The target is a bacterial 4-fold beta flower protein.

Target sequence: MAQWLYNSSGQPVAFVSGGDKVFSHSGQFIGRLDKDEVWHGAYKGEVVQGDLFLYKNGKGSTMRGTPGTPGTPGIPGRPGTRGARGLPFGYSDVDLD

Starting nanobody, numbered sequentially along the chain: QVQLVESGGGLVQAGGSLRLSCAASGFTISRNTMYWYRQAPGKEREWVAAISSPLVPPRYADSVKGRFTISRDNAKNTVYLQMNSLKPEDTAVYYCNVIRYSISRGLKNYWGQGTQVTVSA

The two are predicted to dock like this:
């Protein structure tokens, strides 16, 4: 079952597929979850408060081996924007370009 | 492209007030934490204040709490630092700062050119 991740403004920006793979709302692979952190070679961000997708500033100088990129899954229906939760200090929203 | 332009610095007597502005372009300040830093001659750059989304209270360095107020005008994409009860110790170049992250570009740290504040005894 896909889980949607949100930015600090409450917009749905990414989803989790297969419990561990994170894709942008348009299906671009972002990385794999290791606990709450998302990695694809480099740290890509983390899940905060259960479903916020944020980047912890100062975190990510460490590199990991880069596994192969998975195929794009069927994109689940995108939920509507939720209420904003605010951007905690020390974090940045993940801009998906 | 991201740009930050500070203004409003100047010479002021101790006890006086100044209001600094930071005009931002190339991104929307309402979706970012905006920072003020300062650097006095011969010292390291130090954090002064931060403002995030409206739901998160602003934060201040202990040395400026109660005297400085950070605010913003999202329609003008501008951050302000109201500085009251100024002391000679507040003399510094003041910088506006934002940290942004994107998947394709990574973490980018943006600074303005700074505005000089000089507080005379």
């Amino acid at each position: 079952m896909a889980q949607w991740l949100y930015n600090s403004s409450g917009q749905p920006v990414a989803f989790v597929s297969g419990g561990d793979k994170v894709f942008s709302h348009s299906g671009q692979f972002i990385g794999r979850l290791d606990k709450d952190e998302v990695w694809h070679g480099a740290y890509k961000g983390e899940v905060v408060q259960g479903d916020l997708f944020l980047y912890k500033n100062g975190k990510g100088s460490t590199m990991r081996g880069t596994p192969g990129t998975p195929g794009t899954p069927g994109i689940p229906g995108r939920p509507g924007t939720r209420g904003a939760r605010g951007l905690p200090f020390g974090y940045s929203d993940v801009d998906l370009d | 492209q991201v740009q930050l332009v500070e203004s409003g610095g100047g010479l002021v007597q101790a006890g006086g007030s100044l209001r600094l502005s930071c005009a931002a372009s190339g991104f929307t300040i309402s979706r970012n934490t905006m920072y003020w830093y300062r650097q006095a001659p011969g010292k390291e750059r130090e954090w002064v204040a931060a403002i995030s989304s409206p739901l998160v209270p602003p934060r201040y360095a202990d040395s400026v709490k109660g005297r400085f107020t950070i605010s913003r005008d999202n329609a003008k994409n501008t951050v302000y630092l109201q500085m009251n009860s100024l002391k000679p110790e507040d003399t510094a170049v003041y910088y506006c700062n934002v940290i942004r992250y994107s998947i394709s570009r990574g973490l980018k740290n943006y600074w303005g050119q700074g505005t000089q504040v000089t507080v005379s005894a």

All structures and outcomes described here are computed predictions, and none has been measured.

N32F is expected to weaken binding severely. In the starting design, Asn32 of CDR1 only grazes the target's Leu87, and with phenylalanine there the model finds no reliable complex. So slight a contact does not explain the loss, though a large ring might disturb the shape of the loop.

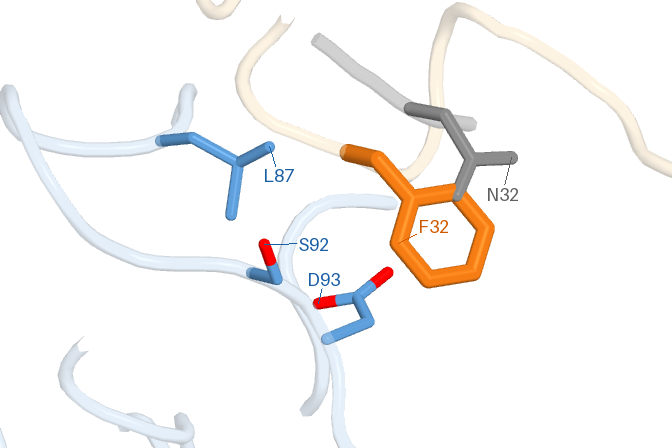
N32F near the target's Leu87, Ser92 and Asp93, with the old side chain in gray, the new one in orange and target residues in blue. In every panel, a dashed line is a polar contact in that particular model; the discussion ignores those that don't recur across predictions.

For Y101D, the predicted binding verdict is strongly unfavorable. Tyr101 in CDR3 lies against the target's Lys44, Tyr55 and Val94, hydrogen-bonds to the Lys44 backbone, and pairs its own backbone with that of Asp95. With aspartate, no convincing binding mode emerges. A short, charged side chain probably cannot replace the nonpolar surface of the ring.

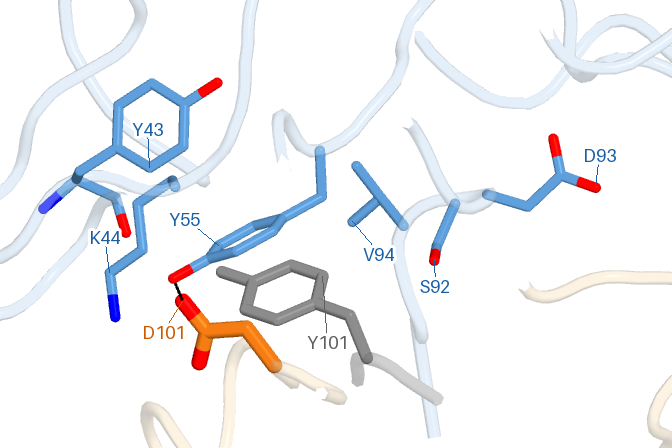
Y101D with the target's Lys44, Tyr55, Asp93 and Val94.

The T33W/A50R candidate is built from the current lead, still the starting design, and is predicted to be much the weaker binder. Thr33 in CDR1 and Ala50 in CDR2 both rest against the target's Phe89. With both enlarged, the complex becomes uncertain. Crowding or a charge beside the ring could be responsible, but the mutations cannot be judged separately.

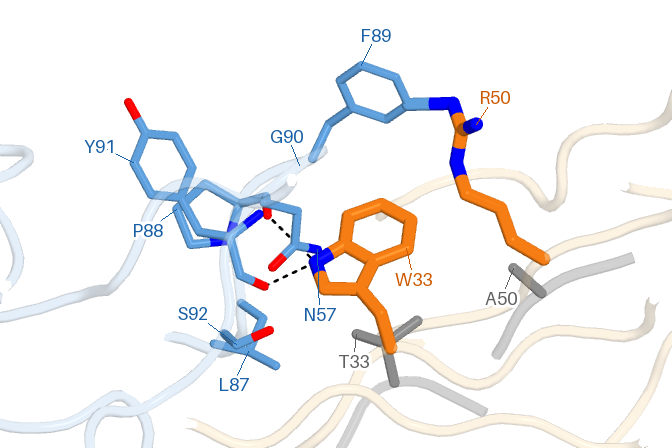
T33W/A50R with the target stretch from Leu87 to Ser92.

Given P57F/R59S, predicted binding drops sharply. In CDR2, Arg59 leans on the target's Phe89, while Pro57 just brushes it. The candidate has no dependable docked position. Serine lacks arginine's long packing surface and losing proline may loosen the loop, so either mutation could be at fault.

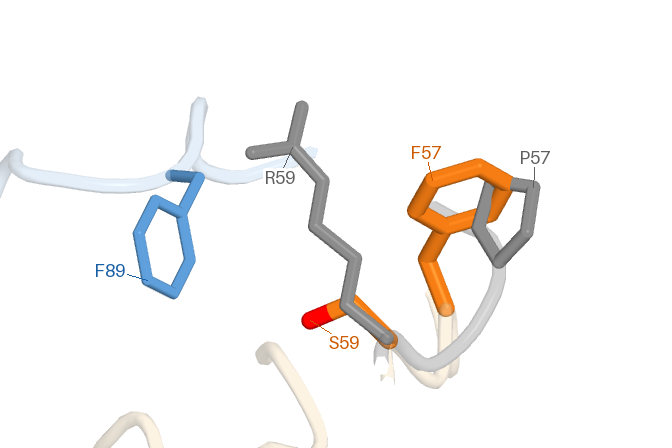
P57F/R59S beside the target's Phe89.

Due to L55D/Y101L, the modelled interaction is badly undermined. The binder's Leu55, in CDR2, loses the nonpolar side chain that lay along the target's Arg85, and position 101 loses its ring and hydroxyl. Aspartate might seem a natural partner for arginine, but no trustworthy complex forms to show such a pairing.

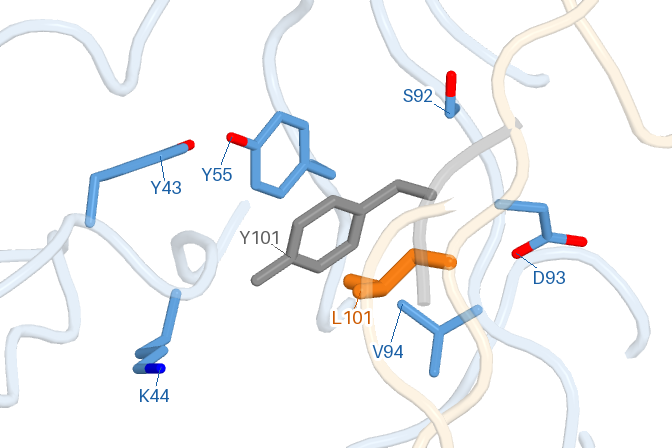
Y101L with the target's Lys44, Tyr55 and Val94.

R31S/V56D is expected to weaken binding greatly, so the starting design remains the lead. Arg31 in CDR1 only skims the target's Ser9, Gln11, Leu87 and Asp93, whereas Val56 in CDR2 sits against Gly86 and Phe89. The model cannot place this candidate with confidence. A carboxylate beside the phenyl ring is the likelier cause, although it is not tested alone.

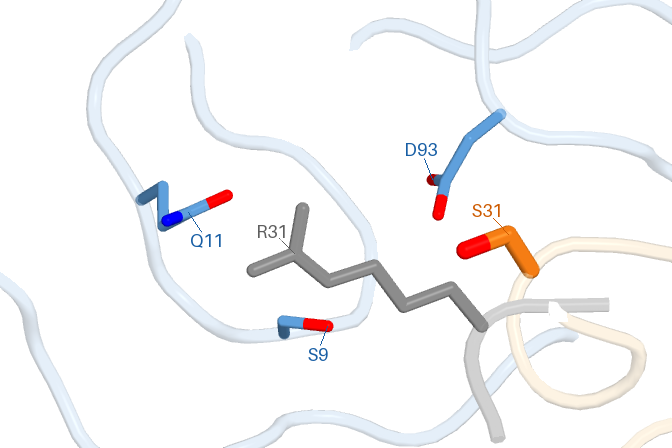
R31S with the target's Ser9, Gln11 and Asp93.

For T33N, the predicted verdict is favorable, and this candidate becomes the current lead. Like threonine, Asn33 touches the target's Phe89, but it also reaches Leu87 and hydrogen-bonds to the backbone of Pro88. An amide suits a loop with exposed backbone groups. That gain appears to outweigh the loss of the binder's Ser53 contacts with the target's Gly86 and Leu87.

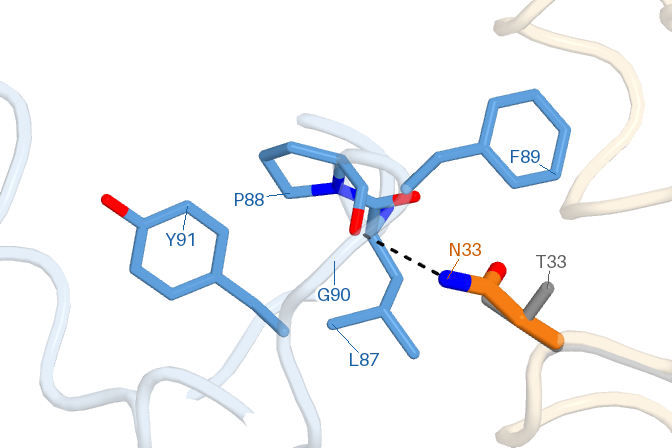
T33N with the target's Leu87, Pro88 and Phe89.

Built from that lead, S102L/R105K is predicted to be a far weaker binder. Ser102 in CDR3 sits against the target's Asp95 and hydrogen-bonds to Asp97, while leucine scarcely reaches either. Position 105 makes only marginal contact as arginine or lysine. The binder's Ile99 also loses a backbone hydrogen bond to the target's Ser92, and fresh packing at binder positions 103 and 104 does not compensate. This acidic stretch plausibly prefers a small polar neighbor at 102.

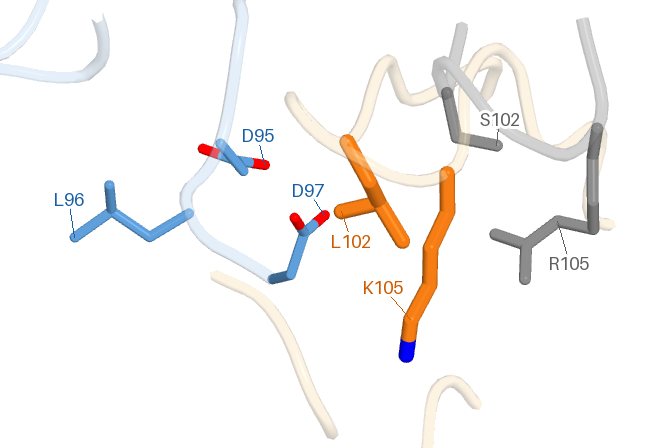
S102L/R105K with the target's Asp95, Leu96 and Asp97.

Given I103Q, predicted binding drops. Glutamine keeps this CDR3 position's backbone pairing with the target's Asp95 and touches Leu96, but gives up isoleucine's packing on Lys44 and Val94. Other contacts go too, including the binder's Arg100 salt bridge to Asp95 and its Tyr101 hydrogen bond to Lys44. A polar amide seems poorly matched to this largely nonpolar patch.

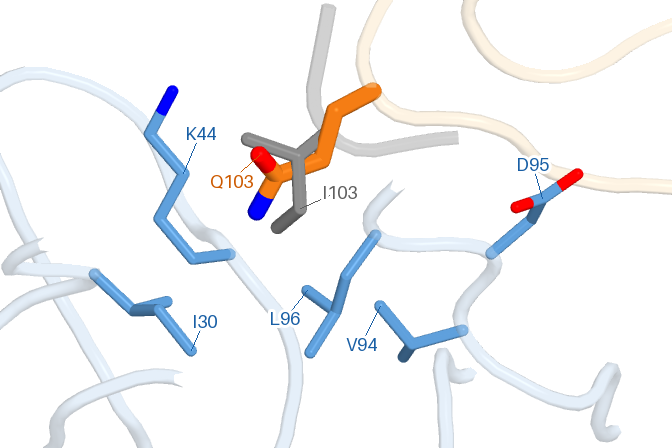
I103Q with the target's Ile30, Lys44, Val94 and Leu96.

With I103L/L107E, the modelled interaction is reinforced, and both mutations pass into the current lead. Leu103 keeps isoleucine's contacts and extends them to the target's Ile30 and Leu96. Further along CDR3, Glu107 still lies on the target's Tyr55, now also meeting Asn57 and hydrogen-bonding to the Gly58 backbone. The binder's Tyr35 gains a hydrogen bond to the target's Gly90 backbone. Fuller nonpolar packing and a new polar anchor could both contribute.

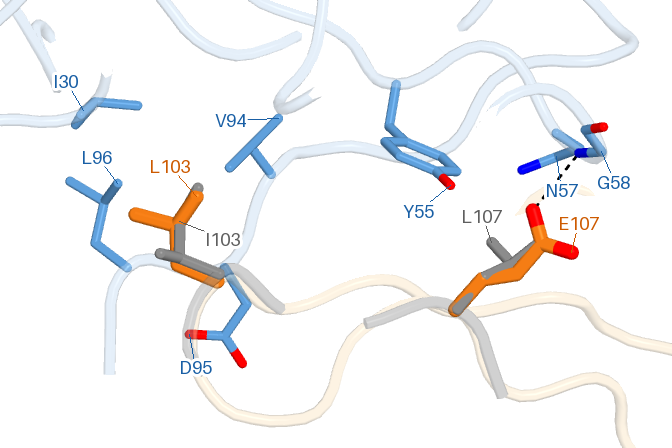
I103L/L107E with the target's Ile30, Tyr55, Asn57, Gly58, Val94 and Leu96.

Y101V/R105Y is expected to leave binding about as it is, and the lead is unchanged. Val101 loses the target's Lys44 but keeps Tyr55, Val94 and the Asp95 backbone pairing, and adds Ser92. Tyr105 abandons arginine's salt bridge to the target's Asp97, while the binder's Glu107 gains a hydrogen bond to Asn57. Evidently position 101 need not be aromatic in this setting. Valine's branched shape, which favors an extended backbone, may help preserve the pairing.

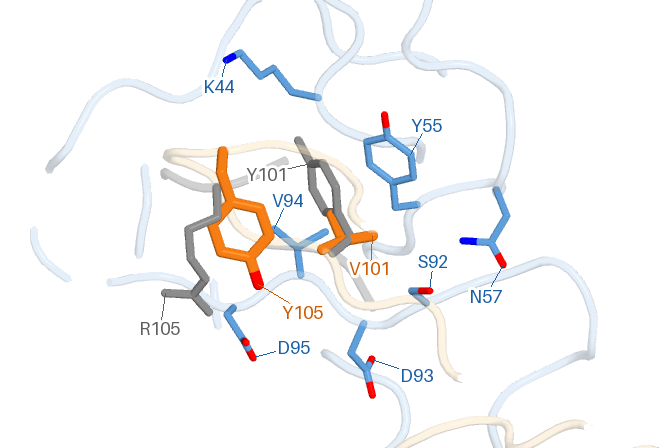
Y101V/R105Y with the target's Lys44, Tyr55, Ser92, Val94 and Asp95.

For L55G/E107L, the predicted verdict is unfavorable. Glycine at binder position 55 surrenders leucine's packing along the target's Ala84, Arg85 and Gly86. Leu107 still touches the target's Tyr55 and Asn57, but its side chain cannot hydrogen-bond to Gly58. The binder's Ser53 regains its bond to Leu87, while its Tyr35 and Ile99 lose contacts. The result fits a role for either Leu55 or Glu107 without separating them.

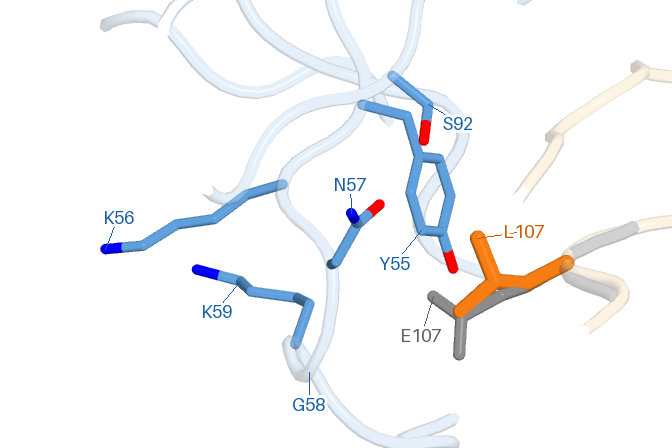
E107L with the target's Tyr55, Asn57 and Gly58.

The N33W/L55W candidate, built from the current lead, is predicted to be neither stronger nor weaker, and is not kept. Trp33 spreads over the target's Leu87, Pro88 and Phe89, hydrogen-bonding to the backbone of Leu87 and Pro88. Trp55 retains only Ala84, and the binder's Ser52 and Tyr35 lose their hydrogen bonds to the same target loop. Gains and losses seem to cancel. Since tryptophan can fit at 33, suspicion for the earlier T33W/A50R result shifts toward Arg50, though the background differs.

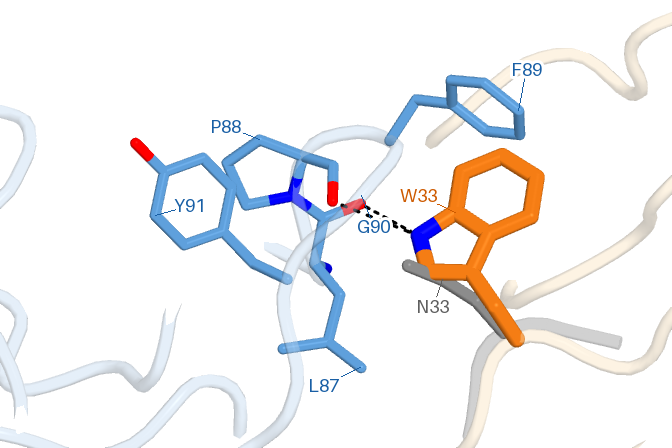
N33W with the target stretch from Leu87 to Tyr91.

Given N33D, predicted binding drops steeply. In the lead, Asn33 rests on the target's Leu87 and Phe89 and hydrogen-bonds to the backbone of Pro88 and Tyr91. Aspartate has nearly the same shape, yet yields no credible complex. Asparagine and tryptophan can both donate a hydrogen bond to a backbone carbonyl. Aspartate cannot, and it would probably bury a negative charge beside those oxygens.

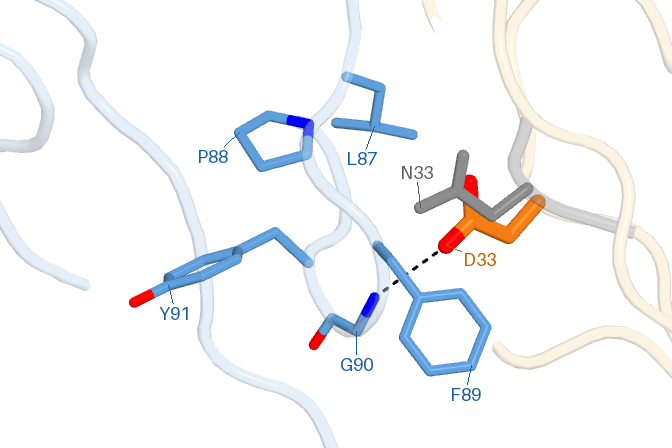
N33D with the target's Pro88, Phe89 and Tyr91.

Due to R31T/Y35W, the modelled interaction is reinforced, making this candidate the current lead. Thr31, like arginine, stays at the fringe of the interface. Trp35 in CDR1 keeps tyrosine's packing on the target's Phe89 but loses its hydrogen bond to Gly90. The binder's Asn33 now bonds to Gly90, releasing Leu87 and Tyr91, and its Ser53 bonds to the Leu87 backbone again. The larger ring may seat the target loop better, but a contribution from Thr31 cannot be excluded.

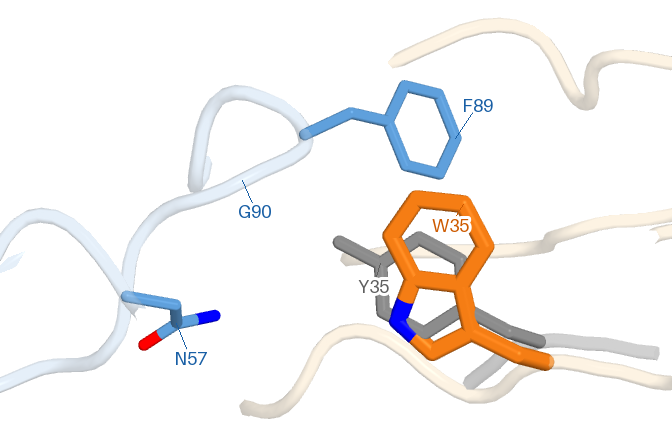
Y35W with the target's Asn57, Phe89 and Gly90.

S52D/S53D is expected to weaken binding substantially. Both CDR2 serines hydrogen-bond to the backbone of the target's Leu87, and Ser52 also touches Phe89. Asp52 is left in only glancing contact, and Asp53 rests on Gly86 without a hydrogen bond. As at position 33, the likely problem is that carboxylates cannot donate to backbone carbonyls, and adjacent ones also repel each other.

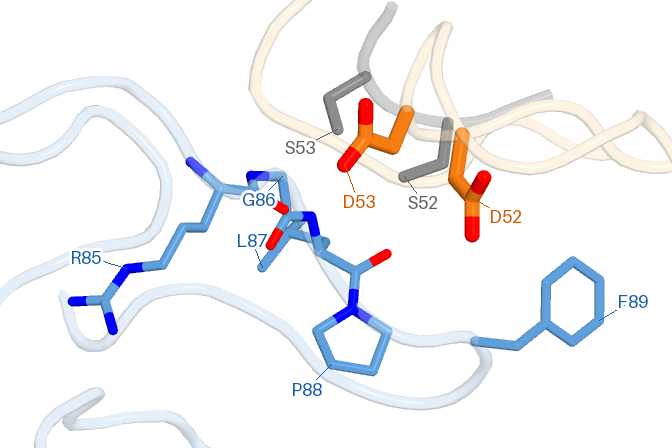
S52D/S53D with the target stretch from Arg85 to Phe89.

For Y101E/R105Q, the predicted verdict is strongly unfavorable. The mutations remove the tyrosine that lies on the target's Lys44, Tyr55 and Val94, and the arginine that forms salt bridges with Asp95 and Asp97. No reliable complex results. Glu101 is the more probable culprit, since aspartate there is also damaging, whereas an earlier candidate tolerates losing Arg105.

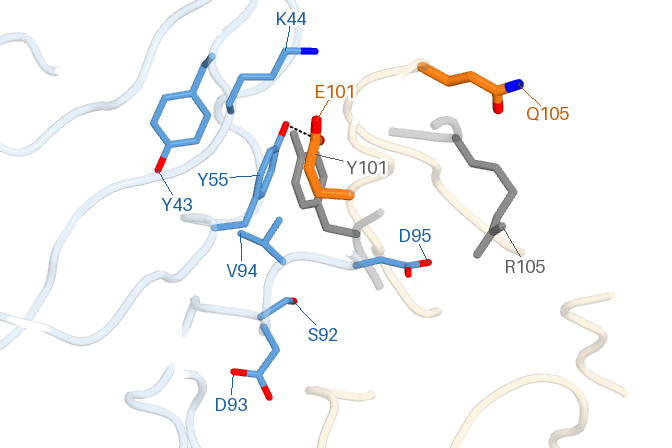
Y101E/R105Q with the target's Lys44, Tyr55, Val94 and Asp95.

The best design overall carries R31T/T33N/Y35W/I103L/L107E. It is predicted to bind far better than the starting nanobody, and its interface is modelled with confidence.

Final sequence: QVQLVESGGGLVQAGGSLRLSCAASGFTISTNNMWWYRQAPGKEREWVAAISSPLVPPRYADSVKGRFTISRDNAKNTVYLQMNSLKPEDTAVYYCNVIRYSLSRGEKNYWGQGTQVTVSA

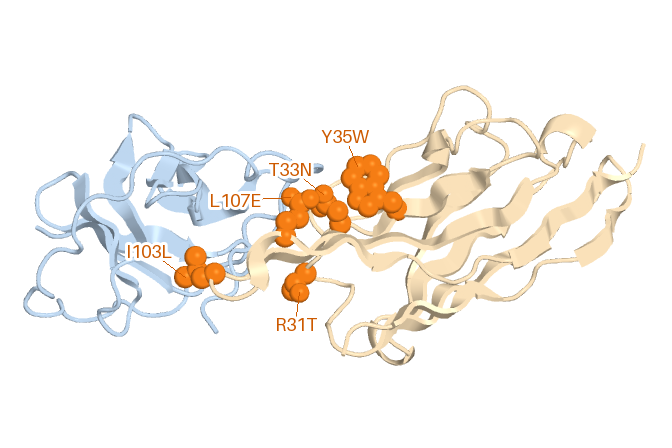
The final complex, with the target in pale blue, the binder in pale orange and side chains that differ from the start as orange spheres.

The predictions favor a binder that holds two parts of this target. One is the loop around Phe89, whose ring is surrounded by the binder's Asn33, Trp35, Ala50, Ser52, Val56 and Arg59. The loop's exposed backbone suits neutral hydrogen-bond donors, namely asparagine at 33 and serines at 52 and 53, with Leu55 packing alongside.

The other is the stretch from Val94 to Asp97, together with nearby Ile30, Lys44 and Tyr55. Here the predictions favor a CDR3 that pairs backbone with Asp95 through positions 101 and 103, with tyrosine or possibly valine at 101 and leucine at 103. A small polar Ser102 suits the target's aspartates, and Arg105 complements them, though it appears replaceable. Glu107 supplies a polar anchor beside the target's Tyr55 and Gly58.

What the predictions most consistently disfavor is negative charge facing the Phe89 loop or at position 101. The evidence is direct for Asp33 and Asp101, and comes from paired mutations at 52, 53, 55 and 56. Glutamine at 103 and phenylalanine at 32 are also best avoided, and bulky or charged replacements for Ala50 deserve caution.